User: How can a small binder cover a surface that mixes greasy side chains with charges of both signs, without burying polar groups unpaired? The target is an ArpU family phage transcriptional regulator from Latilactobacillus.

Target: MIIDRINQQASIKNARKLLKSYGTIRRLATVNTSHPLHEQAKRDLKCIQAVVGGMEDTQASIINMCYLDGSHKTRQYIADTMGYSRSSYNRFKNRALLAFAESYNNQELLVYK

Starting 68-residue minibinder: MSARAFARLLRRQLREFIRIVRQQARSGHHHRFGFGGRQSARELLRDFADYARLLLRRHEWRQAARSS

Predicted complex (target, then binder):
């Protein structure tokens, strides 16, 4: 399977870096100008939203609360809200990030062994 | 495309955008670049610089992945 060839930690790291930039991407996508970087930000924003919208509900909730809704909630707060231990939450978050990377834009975030 | 060539492209695009922003400020318009709100030219240029760095990093990820 393709997953056996994936460097999961590096792929998760790439997904995390992209998603941490969501606020910047959203702001640049809303700029009222015609510029190549604005157009790229619009494409990235659409892709992020489409991937998250197609994810399993629990995974989508984790990504939204961590990165997209702008609240900057702590791991403990999010874990408590979802009814998970912190260690289970960390594991589920990493799985959500990997699932995001697997679906994002022709798999450009994936790193292979 | 090499990382150096891609960085050159991004720097050119950023300089072009800076020129557009400065031209609008020079004309005295209180034009808004942000959707649904005001965004200062300085904040917008910082966002573009941060995004350009992200794009360069993404280019490097893809080059490294194909090399391994």
């Amino acid at each position: 399977m393709i997953i056996d060839r994936i460097n999961q930690q590096a792929s998760i790291k790439n997904a995390r870096k992209l998603l941490k930039s969501y606020g910047t991407i959203r702001r640049l996508a809303t700029v009222n100008t015609s510029h190549p970087l604005h157009e790229q930000a619009k494409r990235d924003l659409k892709c992020i939203q489409a991937v998250v919208g197609g994810m399993e509900d629990t995974q989508a909730s984790i990504i939204n609360m961590c990165y997209l809704d702008g609240s900057h909630k702590t791991r403990q707060y999010i874990a408590d809200t979802m009814g998970y231990s912190r260690s289970s939450y960390n594991r589920f978050k990493n799985r959500a990030l990997l699932a995001f990377a697997e679906s994002y834009n022709n798999q450009e975030l994936l790193v292979y062994k | 495309m090499s990382a150096r060539a891609f960085a050159r492209l991004l720097r050119r695009q950023l300089r072009e955008f800076i020129r557009i922003v400065r031209q609008q400020a020079r004309s005295g318009h209180h034009h808004r670049f942000g959707f649904g709100g005001r965004q200062s030219a300085r904040e917008l240029l910082r966002d573009f610089a941060d995004y350009a760095r992200l794009l360069l990093r993404r280019h490097e990820w893809r080059q490294a992945a194909r090399s391994s």

Reply: It has to match both shape and chemistry. All structures and outcomes here are computed, with nothing measured. Each candidate mutates the binder and is compared with the baseline, the best design so far.

User: What does F33→L + Y51→W + L54→K do?

Reply: Binder F33 touches target V31, and L54 touches target L18. Y51, on helix 3, nestles among target I25, L28, Q40 and A41, hydrogen-bonding to D44 and the Q40 and A41 backbone. Predicted affinity is lower, and no reliable pose emerges. Losing the tyrosine hydroxyl or putting charge beside leucine could be responsible.

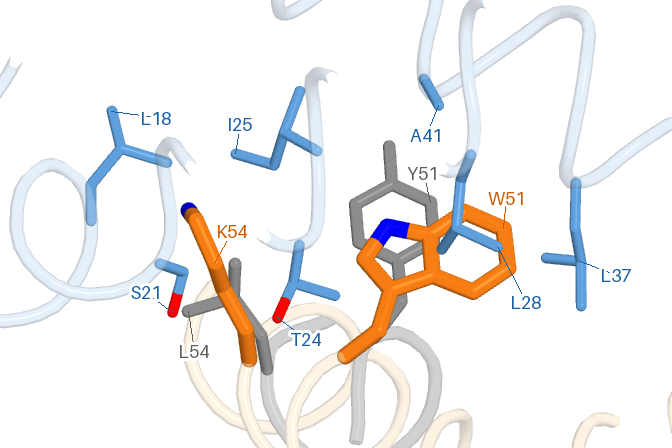
Y51→W + L54→K overlaid on the earlier pose near target L18, I25 and L28, with old side chains gray, new ones orange and target residues blue. Each close-up shows one of several predicted models, with close polar atoms joined by dashes; a bond that most other predictions lack is treated as absent in the text.

User: And Q13→L + F35→G + Q39→I?

Reply: Q13 hydrogen-bonds to target H35 through backbone and touches L37, F35 meets target T30, and Q39 grazes target R27. Predicted affinity is essentially unchanged. L13 keeps those contacts and adds packing against H35, perhaps offsetting the lost contacts at both loop positions.

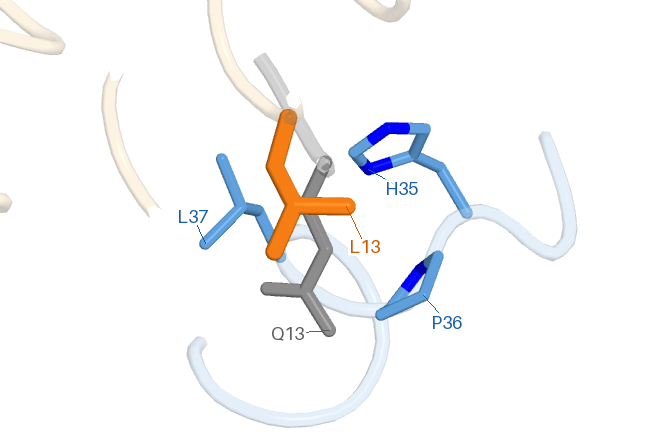
Q13→L beside target H35, P36 and L37.

User: What about Y51→R + R57→W?

Reply: Y51 occupies its pocket, while R57 lies against the similarly charged target K17. The pair is expected to hurt, leaving no dependable pose. Losing tyrosine's fit may outweigh any relief of repulsion.

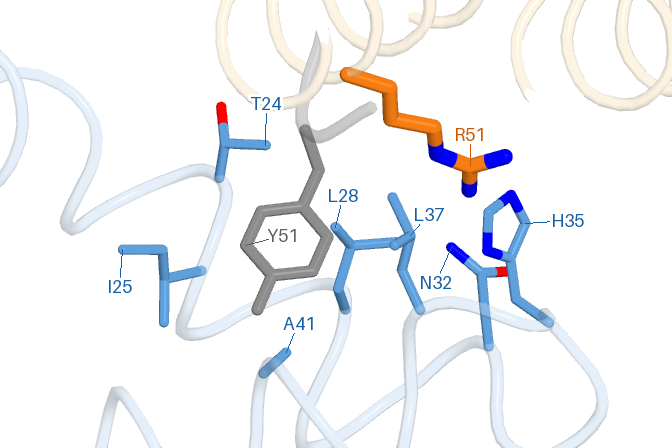
Y51→R near target I25, L28 and A41.

User: How does F35→Y + E43→Q fare?

Reply: F35 rests on target T30, and E43 has no regular partner. The modelled interface improves, making this the baseline. Y35 packs against target R27, Q43 stays free, and binder L44 loses target V31. Either the new packing or the removed charge might contribute.

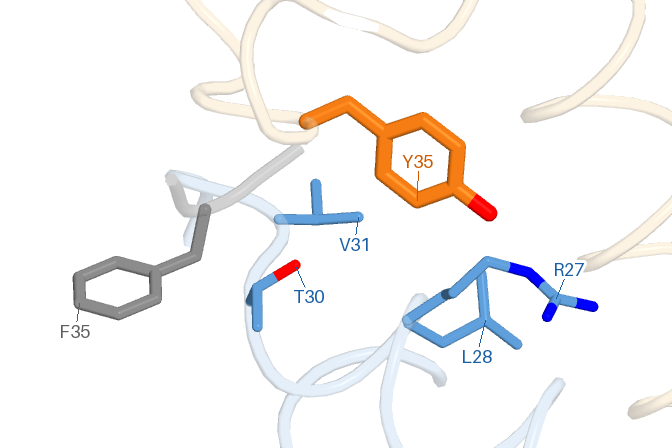
F35→Y near target R27 and T30, with the old binder overlaid on the new pose.

User: What happens with F33→M + Y51→N + L55→F?

Reply: F33 touches target V31, while Y51 and L55 both meet target Q40. This is a far poorer predicted binder, with no trustworthy pose. Asparagine is probably too short to replace tyrosine, though the other mutations may share the blame.

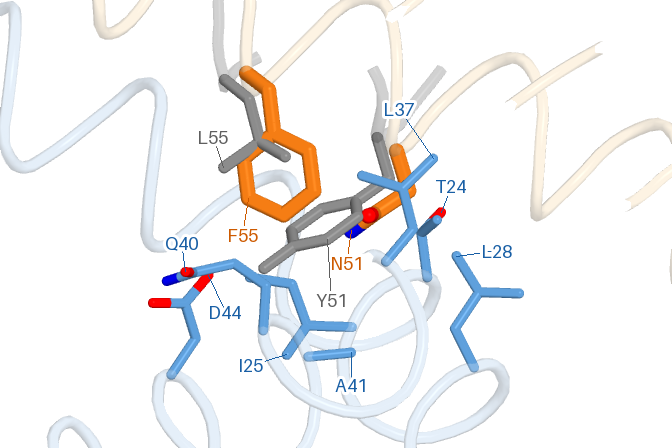
Y51→N + L55→F near target Q40, A41 and D44.

User: And Y35→G + W61→R?

Reply: Y35 leans on target R27. W61 hydrogen-bonds to target N14 and packs against it and L109. The pair is predicted to stabilize the complex and is carried forward. G35 makes no lasting contact, but R61 gains a salt bridge and a backbone hydrogen bond with target E108, plausibly a useful charge match.

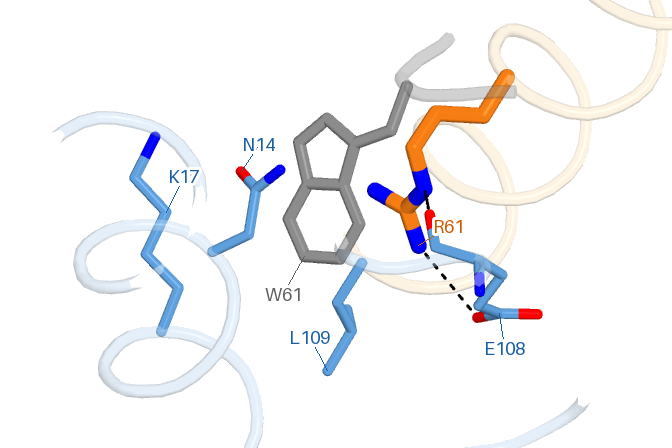
W61→R among target N14, K17, E108 and L109.

User: What comes of F6→M + G34→V?

Reply: Neither original residue consistently touches the target. The modelled interface deteriorates. V34 merely brushes target T30, so contacts offer little explanation, though the loop may need glycine's flexibility.

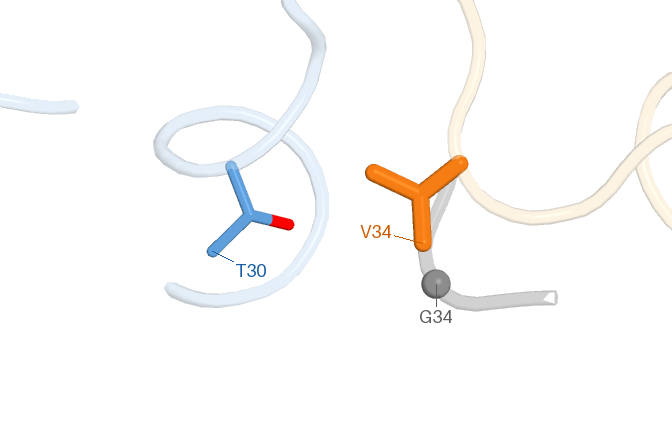
G34→V beside target T30.

User: How about Q13→L + R42→E + F48→A?

Reply: Q13 contacts target H35 and L37, R42 has no steady partner, and F48 touches target L28. Predicted affinity is much higher, and this becomes the baseline. L13 keeps the backbone hydrogen bond and packs against target H35 and P36, E42 stays free, and A48 only grazes target L28.

Binder F17 trades target V31 and T33 for L28, L55 gains target Q40, and R57 loses its like-charge encounter with target K17. Alanine may make room for repacking, but no mutation is isolated, and L13 brings no net gain in its earlier combination.

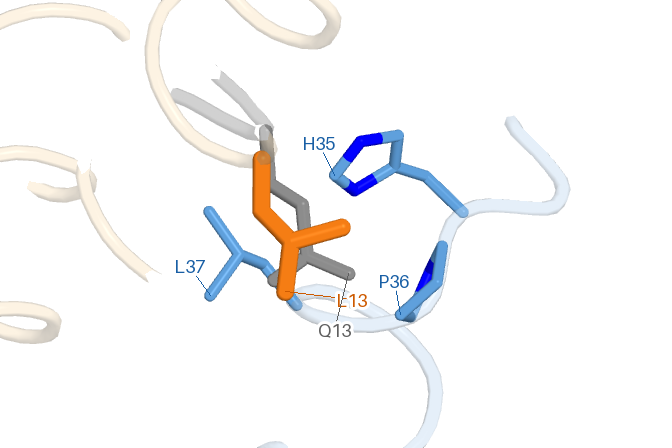
Q13→L with target H35, P36 and L37.

User: And L9→R + R46→Q?

Reply: Neither position has a steady target contact. Predicted affinity holds level. Both remain unengaged, which may explain the tolerance, although binder E16 picks up a hydrogen bond to target H35 amid other shifts.

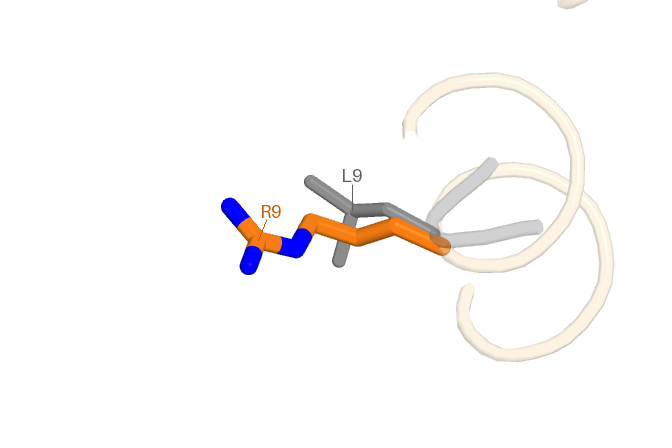
L9→R, with no target residue close enough to draw.

User: What does F17→G + D47→L do?

Reply: F17 covers target L28, H35 and L37. D47 hydrogen-bonds to target T24, salt-bridges R27 and touches L28. The pair is predicted to destabilize the complex severely, and no convincing pose remains. Glycine removes aromatic packing and may loosen helix 1, while leucine cannot make aspartate's polar contacts.

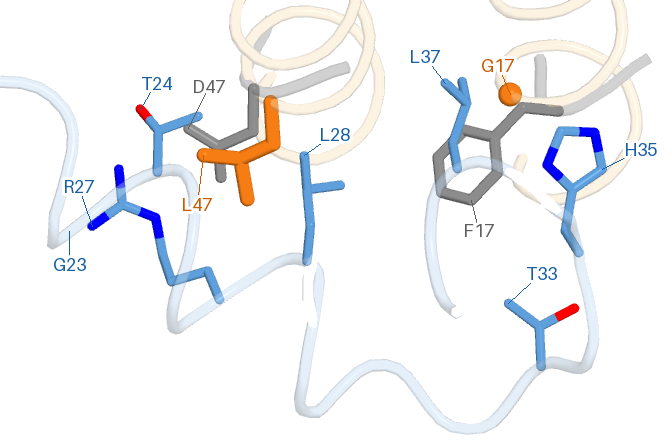
F17→G + D47→L overlaid on the earlier pose near target T24, R27, L28 and H35.

User: What about D47→P + A48→G?

Reply: D47 engages target T24, R27 and L28, and A48 skims that same leucine. Predicted affinity is far lower. The pose shifts: P47 meets target S21, G48 grazes target T24, and binder Y51 loses its bond to the target Q40 backbone. Proline and glycine both disfavor helices, so helix 3 may be distorted.

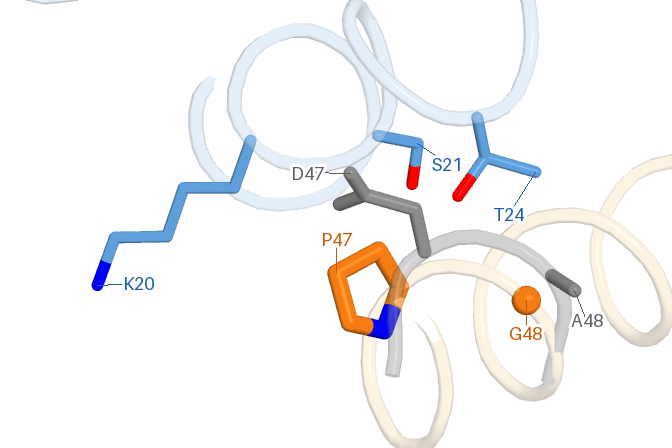
D47→P + A48→G near target K20, S21 and T24, with the old binder overlaid on the new pose.

User: And L14→R + I18→V?

Reply: L14 scarcely reaches target L37, and I18 has no regular partner. This is a comparable predicted binder. The replacements are equally peripheral, which probably explains why.

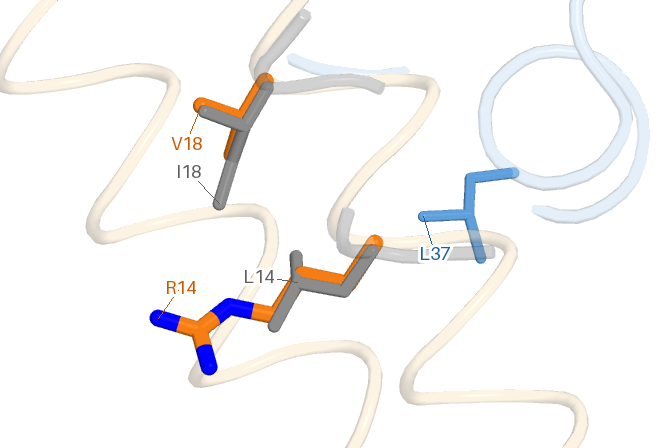
L14→R + I18→V near target L37.

User: How does F33→L + Q43→R + R62→W fare?

Reply: In this baseline, F33 brushes target V31, Q43 rests on target R27, and R62 salt-bridges target E108. The modelled interface is about as good. L33 and W62 disengage, while R43 packs against R27 despite their like charges. Binder R58 and R61 may satisfy target E108 sufficiently.

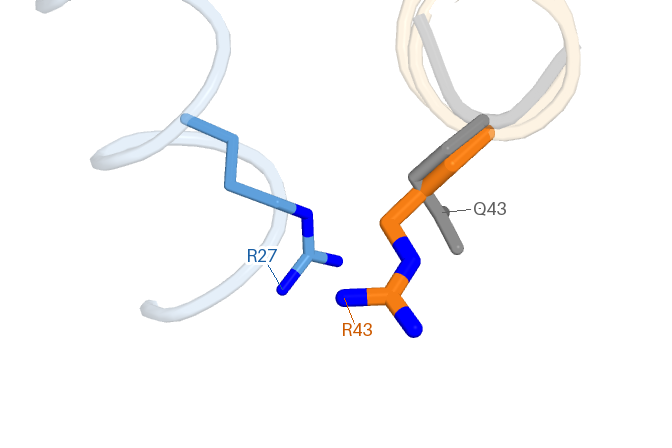
Q43→R beside target R27.

User: What happens with G34→I + Q39→V?

Reply: Neither loop residue holds the target steadily. The pair is expected neither to help nor to hurt. I34 grazes target R26 and V39 meets target R27, while binder L54 and L55 lose their packing, possibly an even trade. Position 34 apparently does not strictly need glycine.

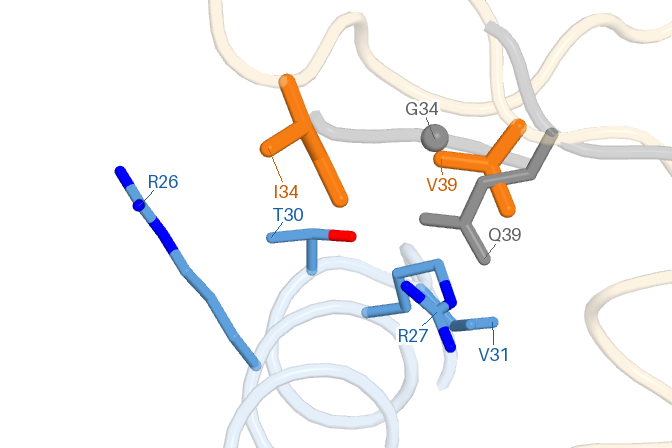
G34→I + Q39→V near target R26, R27, T30 and V31.

User: And E16→Q + Q43→G?

Reply: E16 lightly touches target H35, and Q43 lies against target R27. Predicted affinity hardly moves. Q16 keeps the light touch and G43 loses contact, suggesting that packing at 43 matters little.

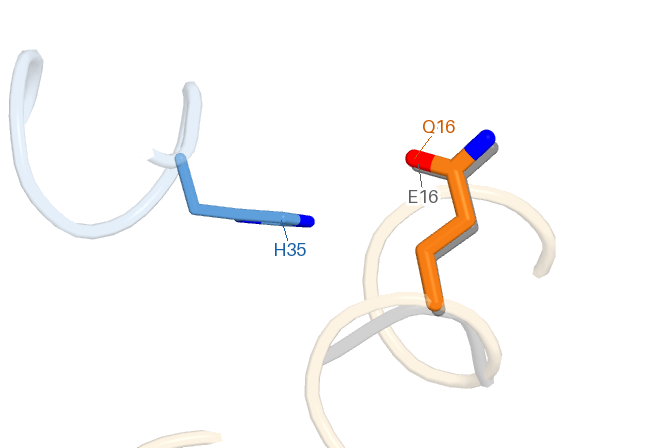
E16→Q beside target H35.

User: What comes of L44→V + D47→Y + R62→I?

Reply: L44 touches target V31, D47 bonds with target T24 and R27, and R62 pairs with target E108. The result is a similar predicted binder. V44 and I62 make only glancing contacts, but Y47 packs against target T24 and R27, perhaps compensating for the lost polar bonds.

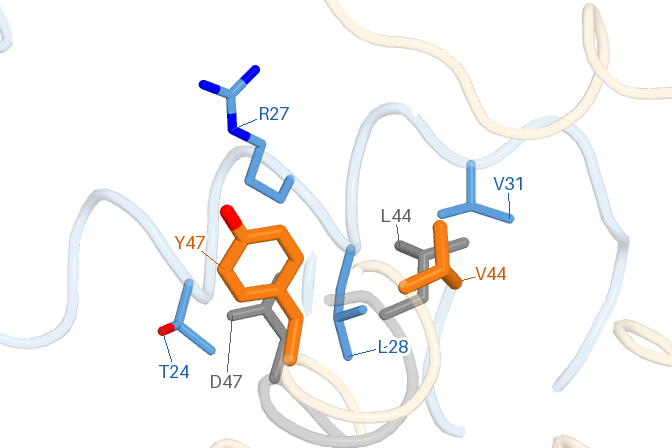
L44→V + D47→Y near target T24, R27, L28 and V31.

User: How about Q39→V + R61→W + R62→A?

Reply: Q39 is unengaged, and both arginines salt-bridge target E108. Predicted stability stays about the same. V39 meets target R27, A62 loses contact, and W61 hydrogen-bonds to target N14 while packing against K17 and L109. These contacts may replace the salt bridges, so arginine at 61 is not clearly superior.

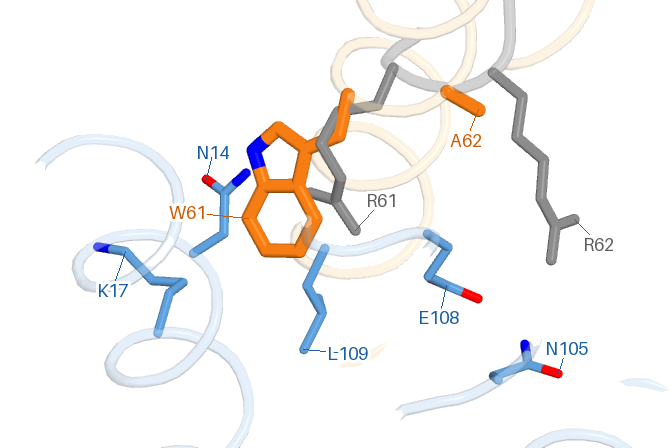
R61→W + R62→A near target N14, K17, E108 and L109.

User: Which design is best overall, and what does this target want?

Reply: The best carries Q13→L + F35→G + R42→E + E43→Q + F48→A + W61→R and is a far better predicted binder than the start.

Final sequence: MSARAFARLLRRLLREFIRIVRQQARSGHHHRFGGGGRQSAEQLLRDAADYARLLLRRHERRQAARSS

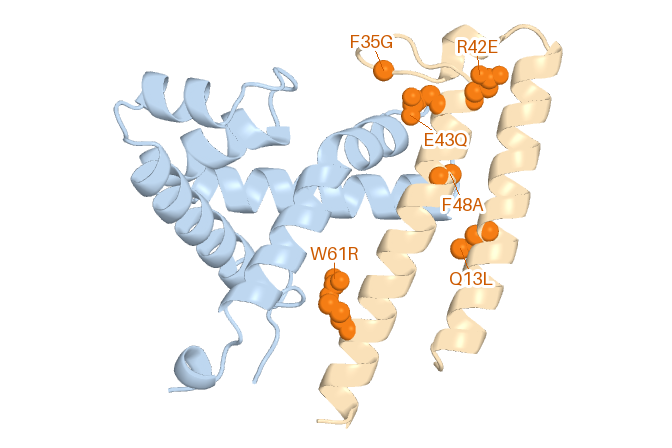
The whole final complex, with the target pale blue, the binder pale orange and side chains that differ from the start as orange spheres.

The predictions favor an interface centered on binder Y51, whose ring packs against target I25 and L28 while its hydroxyl finds polar partners. They also favor aromatic F17 over target L28, H35 and L37, together with leucine at 13 and a small alanine at 48. Binder position 47 accommodates aspartate or tyrosine against target T24 and R27. Binder R58 supplies positive charge for target D44 and E108, while the arginines at 61 and 62 appear replaceable.

The predictions disfavor replacing Y51, stripping the contacts at 17 and 47 together, or putting proline and glycine at 47 and 48. Because every candidate combines mutations, these individual roles remain inferences.